Scientist: How does a small binder grip a surface where exposed hydrophobic side chains lie among lysines, arginines and the backbone edge of a strand? That is the problem posed by the small ribosomal subunit protein bS6m from Ogataea.

The target sequence is MLYELAAIARVANPLAAHVEAKELATTLGKMIIRNNGVVREVIGLGLKPLPKIFKKAGERHFQGSHFVILFDSSSAVQREILRSLKNDPRVIRSFLTKVDDSKNYNAGSSVTRAIKAIKEHGYEKSIPL

The starting binder, with three helices, is DNFDIYREFFKEFLEEAREMLEELKKGGYKDREEIEYEFEFLVDNAKSLMRYGGFDDEEVKEIIKLFDEIAEALEQ

Structure prediction before any mutation:
């Protein structure tokens, strides 16, 4: 299942606005990989003022660092991720959308095909390191 | 703009791949379909990491070597 998670992270220091967002996105990506999921992309959207004062974990927030993570997981893992974010004081808000994309997961790959694909990406990609 | 966090995902990916290899060496997996299913997750993560992570040739060779070891263990 392909999911889109949008999150708003608190900002303790406006001069370092992305610290908490990066920490959250890192933790989420590791949880996804650890639990038989795939991290497709993480997109930082920047520091933005909120439309009103949001309260979370006894704190008031006027701005937040926004990011989106696209990932594949089971519905059970996705629900655990969302529950974990709802309980995290660094997360002002979180929104999850199931992406209705029939091209999400290729469950039929053989080990031989998988190794060939990695070699093709590693040696035949034109993108420099 | 993307976050510069794909290096942390690479560390997690390597731990998962090494754990799979160690379980294969121990004979811990009994269902080949389950192993191949889990291996597809590692492959897809490696594709994403290579696309966004900016890995050098030596890092790519390390990934390929590890996947070759897993493939050899699967054929035992």
């Amino acid at each position: 299942m392909l999911y889109e998670l949008a999150a708003i992270a608190r900002v303790a220091n406006p001069l370092a606005a992305h610290v908490e967002a990066k920490e959250l996105a890192t933790t989420l990506g590791k949880m996804i990989i650890r639990n038989n999921g795939v991290v497709r992309e993480v997109i930082g959207l920047g520091l933005k003022p909120l439309p009103k004062i949001f309260k979370k974990a006894g704190e008031r927030h006027f701005q937040g660092s926004h990011f989106v993570i696209l990932f594949d997981s089971s519905s059970a893992v996705q629900r655990e991720i969302l529950r974990s974010l709802k309980n995290d004081p660094r997360v002002i808000r979180s929104f999850l959308t199931k992406v209705d994309d029939s091209k999400n997961y290729n469950a039929g790959s053989s080990v031989t095909r998988a190794i060939k694909a990695i070699k093709e990406h590693g040696y035949e990609k034109s993108i420099p390191l | 703009d993307n976050f510069d966090i794909y290096r942390e995902f690479f560390k997690e990916f390597l731990e998962e791949a090494r754990e799979m290899l160690e379980e294969l060496k121990k004979g811990g997996y009994k269902d080949r379909e389950e192993i191949e299913y889990e291996f597809e997750f590692l492959v897809d993560n490696a594709k994403s990491l290579m696309r966004y992570g900016g890995f050098d040739d030596e890092e790519v060779k390390e990934i390929i070597k590890l996947f070759d070891e897993i493939a050899e263990a699967l054929e035992q």

Colleague: Every structure and binding effect we discuss is a prediction, and nothing is measured.

Scientist: The first round is Glu16Leu, in the binder's first helix. What does it do?

Colleague: Glu16 lies against the target's Ile33 and Arg34. With the change, computed binding goes up, making this the running best. Leucine keeps those neighbours, while binder Glu15 and Glu19 form salt bridges with Arg34. An uncharged side chain probably sits more easily beside Ile33.

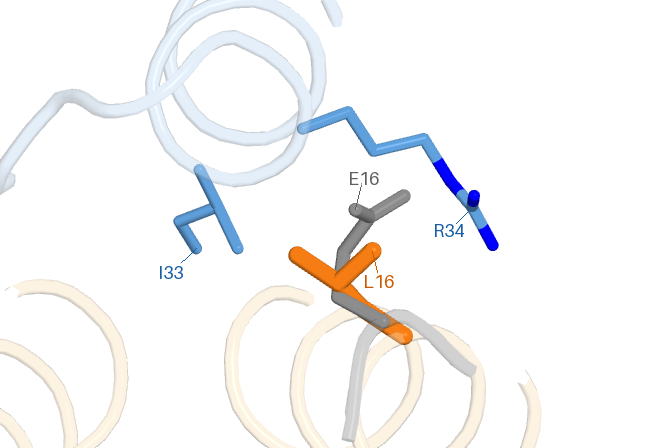
Glu16Leu beside target Ile33 and Arg34, with the old side chain gray, the new one orange and target residues blue. In every panel, a dashed line is a polar contact in that particular model; the text follows the consensus of the predictions, so the two can differ.

Scientist: And Asp44Glu, in the second helix?

Colleague: Asp44 touches the target's Val38 and Tyr105. Computed binding goes up, and the change is kept. Glutamate retains those contacts and adds a salt bridge to target Arg40, probably helped by its longer reach.

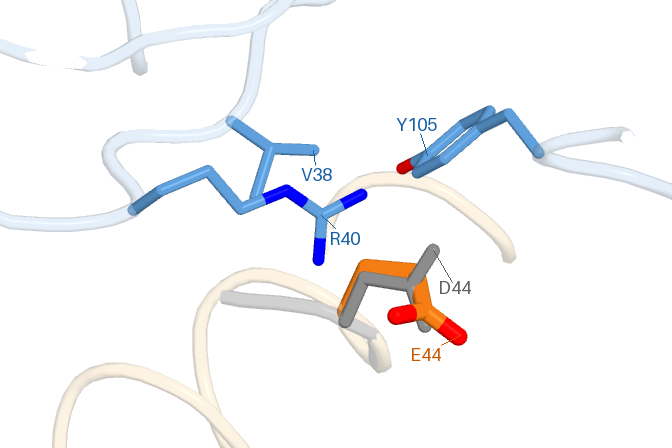
Asp44Glu with target Val38, Arg40 and Tyr105.

Scientist: What about Phe3His, Glu19Asn and Ser48Glu together?

Colleague: Phe3, in the binder's opening loop, covers a target patch including Ala21, Val42 and Phe67. Glu19 pairs with target Arg34, and Ser48 hydrogen-bonds to the backbone of target Val39. Computed binding holds about level, so the running best stands. His3 and Asn19 make no lasting contact, but Glu48 pairs with target Arg40. Gains and losses may cancel.

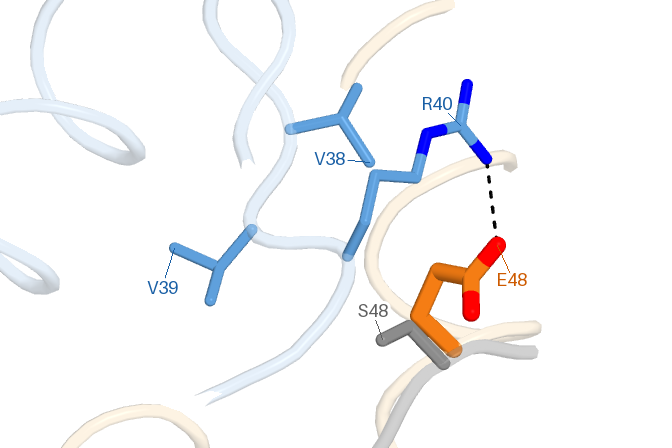
Ser48Glu with target Val38, Val39 and Arg40.

Scientist: Next come Glu38Arg, Phe41Ser and Leu49Phe, all in the second helix.

Colleague: Glu38 grazes the target's Asn36, Phe41 rests on Asn36 and Tyr105, and Leu49 has no regular partner. Computed binding goes up, and all three are carried forward. Arg38 settles against Asn36, Ser41 hydrogen-bonds to its backbone, and Phe49 reaches target Ile33. Any of these could help, and their shares cannot be separated.

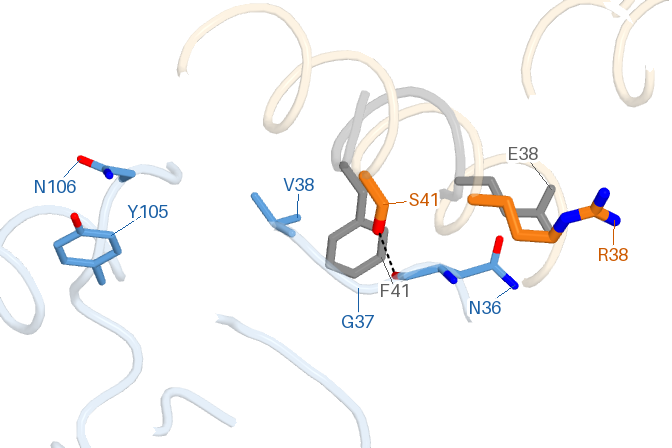
Phe41Ser and Glu38Arg near target Asn36, Gly37, Val38, Tyr105 and Asn106.

Scientist: How does Glu8Val fare, in the first helix?

Colleague: Glu8 lies on the target's Thr26 and forms a salt bridge with Lys30. Computed binding hardly moves, and Glu8 stays. Valine only brushes those residues, which suggests that the bridge contributes little.

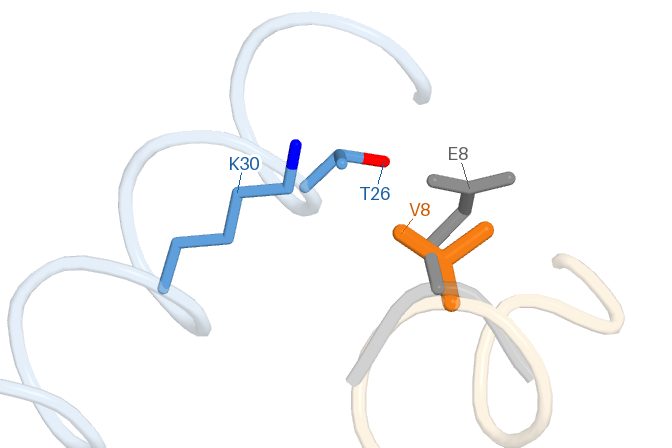
Glu8Val with target Thr26 and Lys30.

Scientist: Suppose Glu8Gln is combined with Glu19Gln?

Colleague: These glutamates pair with the target's Lys30 and Arg34, respectively. Again computed binding is about the same, and neither change is kept. Gln8 still touches target Thr26 and hydrogen-bonds to Lys30, while Gln19 loses contact. Both charges seem dispensable, perhaps because water competes for such pairs.

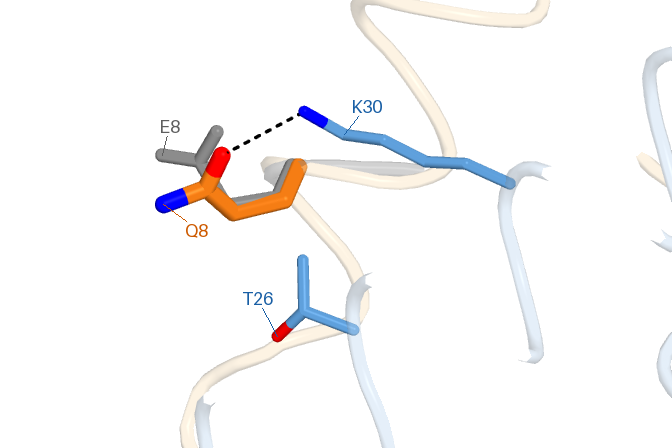
Glu8Gln with target Thr26 and Lys30, the old binder overlaid on the new pose.

Scientist: What happens with Asn45Lys?

Colleague: Asn45, in the second helix, hydrogen-bonds to the backbone of target Gly37 and Val39 and touches Val38. Computed binding goes down sharply, so Asn45 stays. The variant has no reliably predicted pose. A short amide can both donate and accept hydrogen bonds along a strand edge, a fit that long, charged lysine probably cannot reproduce.

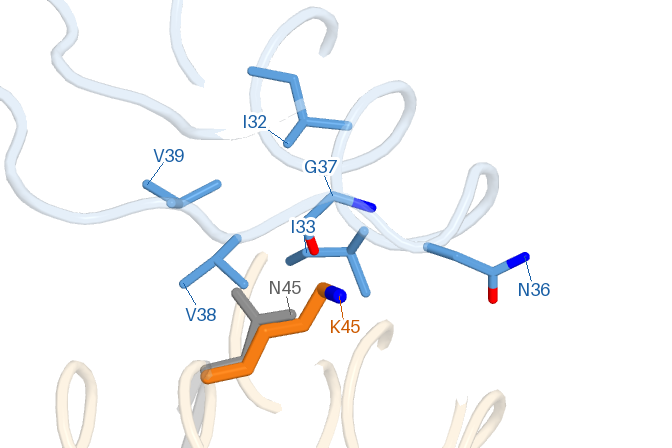
Asn45Lys near target Gly37, Val38 and Val39, the variant overlaid on the earlier design's pose.

Scientist: And the combination of Ile5Val, Tyr6Leu and Ser48Lys?

Colleague: Ile5 contacts the target's Lys22, Ala25 and Val42, and Tyr6 hydrogen-bonds to the Val42 backbone. Ser48 bonds to the backbone of target Val39 and touches Arg40. Computed binding goes down a long way, and the set is dropped. Val5 loses Ala25, Leu6 has no lasting contact, and Lys48 only skims its neighbours. Binder Glu44 also loses its bridge to Arg40. The missing backbone bonds are plausible causes, but no single change can be blamed.

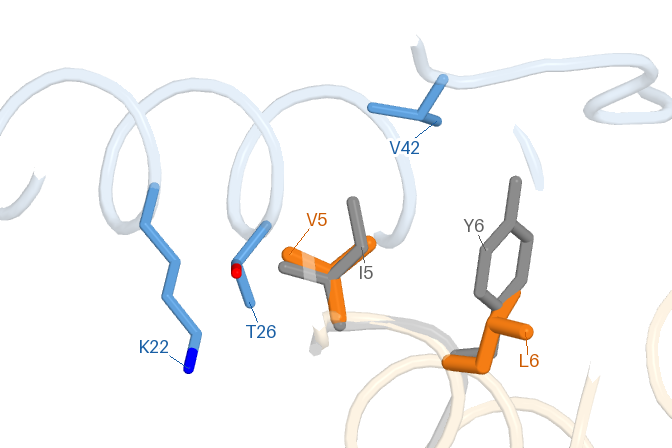
Ile5Val and Tyr6Leu near target Lys22, Thr26 and Val42, the old binder overlaid on the new pose.

Scientist: What comes of Asp4Asn with Phe49Tyr?

Colleague: Asp4 grazes the target's Lys22, and Phe49 rests on Ile33. Here computed binding goes down, leaving the running best in place. Asn4 still grazes Lys22, while Tyr49 nearly loses Ile33. The hydroxyl may suit that hydrophobic spot poorly, though removing the charge near Lys22 could also matter.

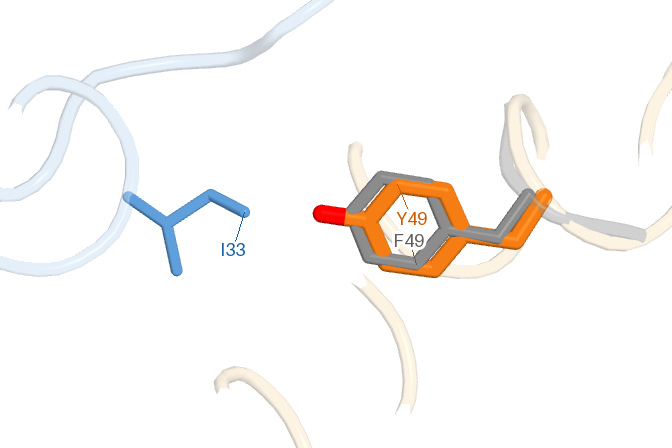
Phe49Tyr with target Ile33, the old binder overlaid on the new pose.

Scientist: How about Ser48Leu alone?

Colleague: Serine has its hydrogen bond to target Val39 and its contact with Arg40. With leucine, computed binding goes down, so serine stays. Leu48 touches Arg40 but cannot make the hydrogen bond, and binder Glu44 loses its salt bridge. This position probably needs a polar group that suits the strand or its arginine.

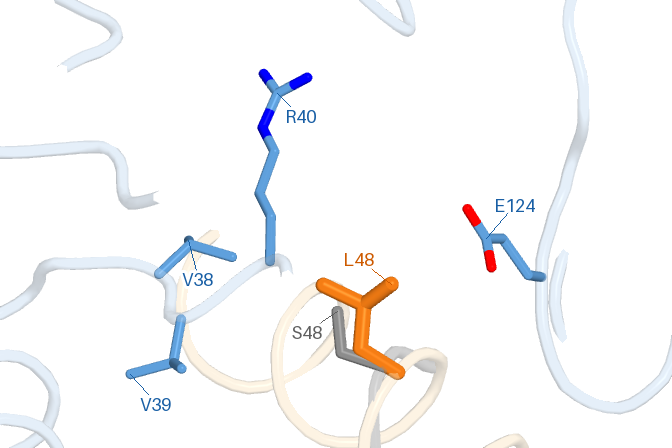
Ser48Leu near target Val38, Val39, Arg40 and Glu124, the old binder overlaid on the new pose.

Scientist: Now take Ile5Ala, Leu16Gln and Glu44Val.

Colleague: On the target, Ile5 touches Lys22, Ala25 and Val42, Leu16 touches Ile33 and Arg34, and Glu44 lies on Val38 and pairs with Arg40. Computed binding goes down steeply, and none is kept. Ala5 touches only target Thr26, Gln16 keeps leucine's neighbours, and Val44 retains Val38 without the salt bridge. The lost packing and the lost bridge may both contribute.

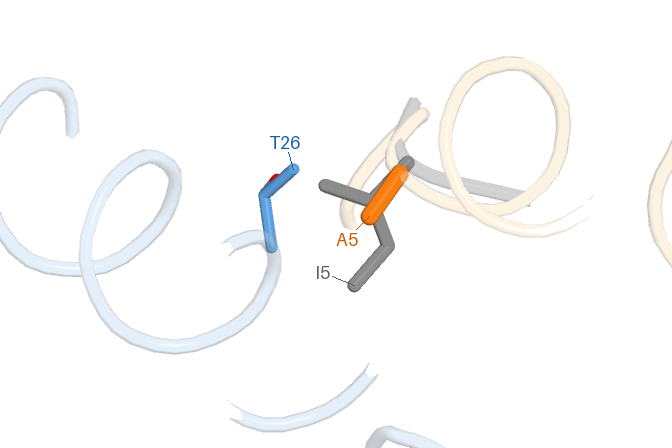
Ile5Ala with target Thr26, the old binder overlaid on the new pose.

Scientist: What does Phe9Thr do?

Colleague: Phe9 reaches from the first helix to the target's Thr26, Gly29, Ile33, Val39 and Val42. The change makes computed binding go down and is set aside. Threonine touches target Thr26, Gly29 and Lys30 but misses the isoleucine and valines. It is probably too short and polar for that hydrophobic surface.

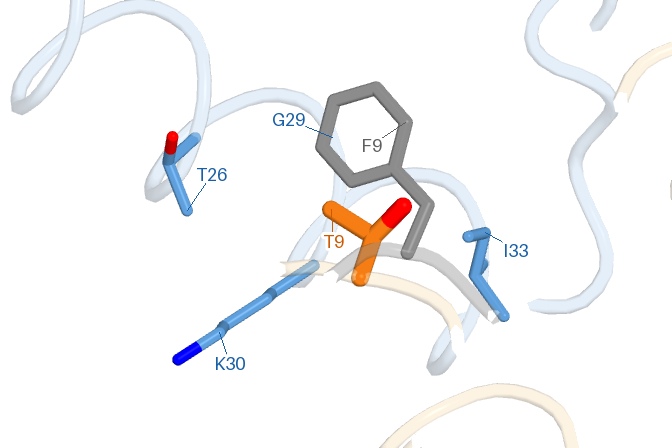
Phe9Thr with target Thr26, Gly29, Lys30 and Ile33, the old binder overlaid on the new pose.

Scientist: And Glu8Trp?

Colleague: It replaces the glutamate that meets target Thr26 and Lys30. Computed binding goes down by a wide margin, so Glu8 remains. Tryptophan touches only Thr26. Since valine gives up the salt bridge harmlessly, bulk is the likelier cause, although the contacts do not explain so large a fall.

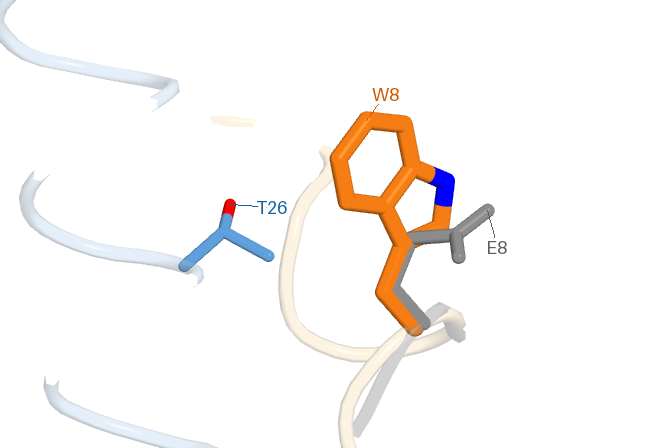
Glu8Trp with target Thr26, the old binder overlaid on the new pose.

Scientist: What about Glu12Arg, one helical turn along?

Colleague: Glu12 lies against the target's Lys30 and Arg34, forming a salt bridge with the latter. Computed binding goes down, and the running best stands. Arg12 keeps those neighbours but brings its positive charge close to Arg34, so repulsion probably replaces attraction.

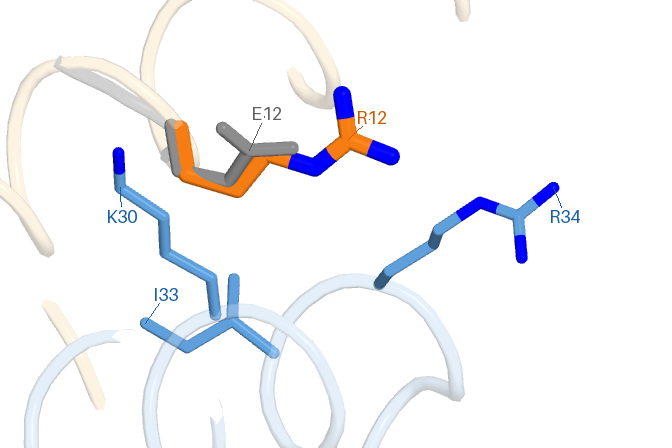
Glu12Arg with target Lys30, Ile33 and Arg34.

Scientist: How does Leu16Gln behave by itself?

Colleague: Leu16 sits on the target's Ile33 and Arg34. Computed binding is essentially unchanged, and leucine stays. Glutamine touches the same residues, so the earlier gain here may owe more to removing a charge than to adding hydrophobicity. It also points to Ile5Ala or Glu44Val as the trouble in their shared round.

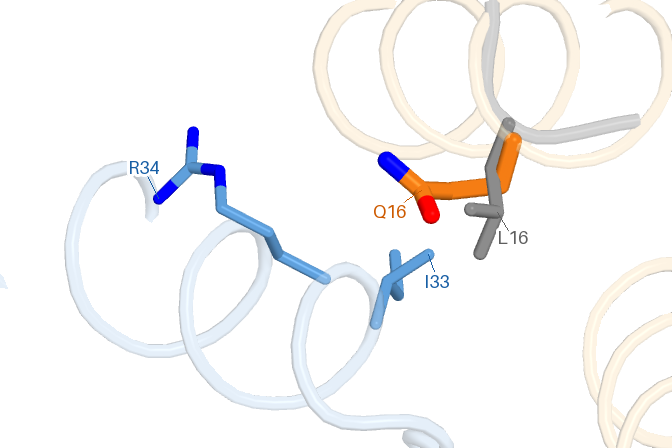
Leu16Gln with target Ile33 and Arg34.

Scientist: Next is Phe9Leu with Tyr52Val.

Colleague: Phe9 covers the target patch around Gly29, Ile33 and Val39, and Tyr52 leans on target Glu41. Computed binding goes up, and the pair joins the running best. Leu9 touches target Gly29, Lys30, Ile33 and Val39, while Val52 has no regular partner. Binder Tyr6 gains packing with target Val42 and Met50 with Ile118, though Phe49 leaves Ile33. Smaller side chains may let the helices settle differently, but neither change can be credited alone.

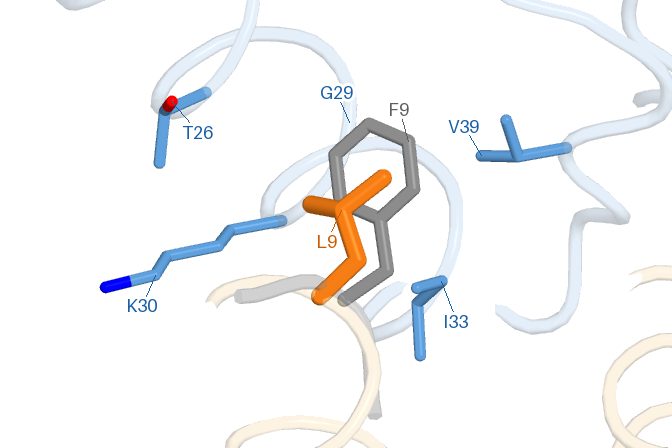
Phe9Leu with target Thr26, Gly29, Lys30, Ile33 and Val39, the old binder overlaid on the new pose.

Scientist: And Tyr37Lys?

Colleague: Tyr37, in the second helix, touches the target's Asn36. Computed binding stays roughly where it is, and tyrosine is retained. Lys37 makes no lasting contact, while binder Glu34 gains a hydrogen bond to Asn36. The ring seems to add little.

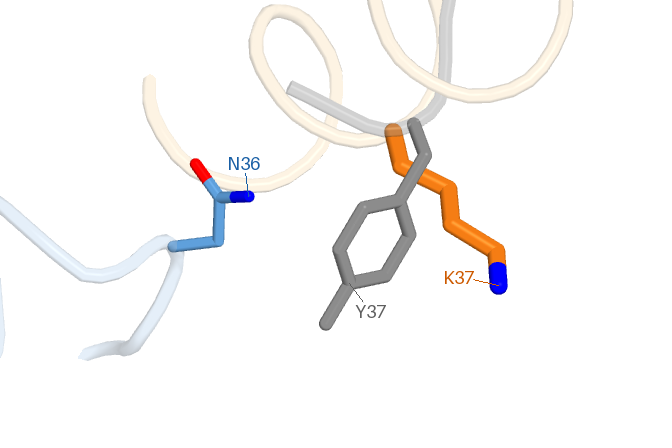
Tyr37Lys with target Asn36.

Scientist: What follows from Glu12Tyr, Arg38Ala and Phe67Trp?

Colleague: Glu12 pairs with target Arg34, and Arg38 touches target Asn36. The binder's Phe67, in its third helix, rests on target Ile115 and Ile118. Computed binding goes down heavily, and the set is discarded. The pose shifts: Tyr12 hydrogen-bonds to Arg34, Ala38 only brushes Asn36, and Trp67 loses steady contact. Binder Met50 and Ile64 also leave target Ile118 and Lys119. The larger ring at 67 may disturb that face, but its effect is not isolated.

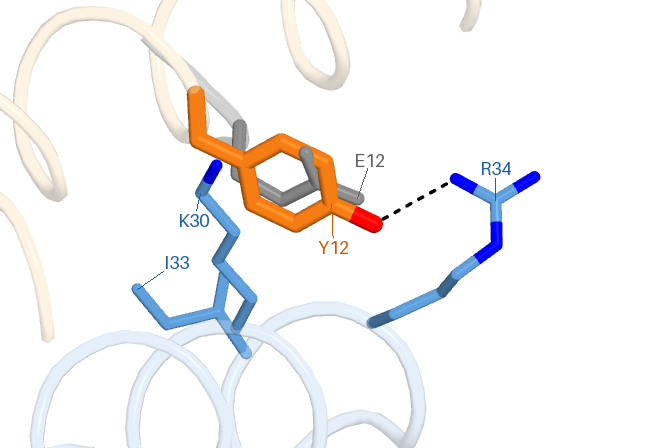
Glu12Tyr with target Lys30, Ile33 and Arg34.

Scientist: Which design comes out best overall?

Colleague: The one carrying Glu16Leu, Asp44Glu, Glu38Arg, Phe41Ser, Leu49Phe, Phe9Leu and Tyr52Val. Its computed binding is far above the start's, and its interface is predicted with confidence.

Its sequence is DNFDIYRELFKEFLELAREMLEELKKGGYKDREEIEYRFESLVENAKSFMRVGGFDDEEVKEIIKLFDEIAEALEQ

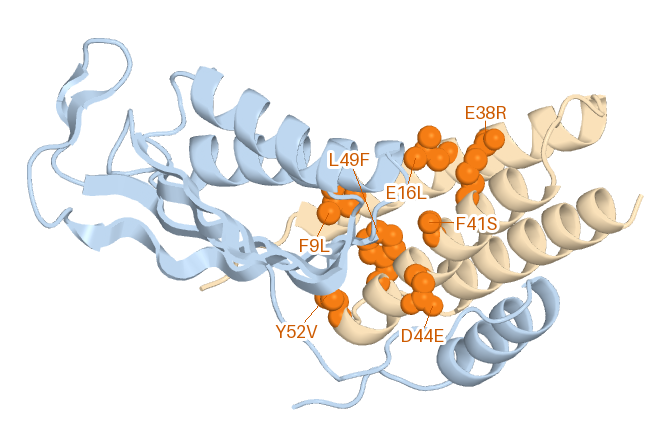
The final complex, with the target pale blue, the binder pale orange and side chains that differ from the start as orange spheres.

Scientist: So what does this target want from a binder?

Colleague: The predictions favor short polar groups along the target's strand edge, above all binder Asn45, with Ser48 beside it and Glu44 reaching target Arg40. They favor a sizeable hydrophobic side chain at binder position 9, against target Ile33 and Val39, an uncharged one at 16, and glutamate at 12, facing target Arg34.

Binder Ile5 and Tyr6 meet target Val42, while binder Phe39, Val43, Met50 and Phe67 cover the target helix from Val111 to Ile118. These look worth preserving, though none is changed alone. Binder positions 8 and 37 allow some variation. The predictions argue against lysine at 45, leucine at 48, threonine at 9, arginine at 12 and a bulky tryptophan at 8.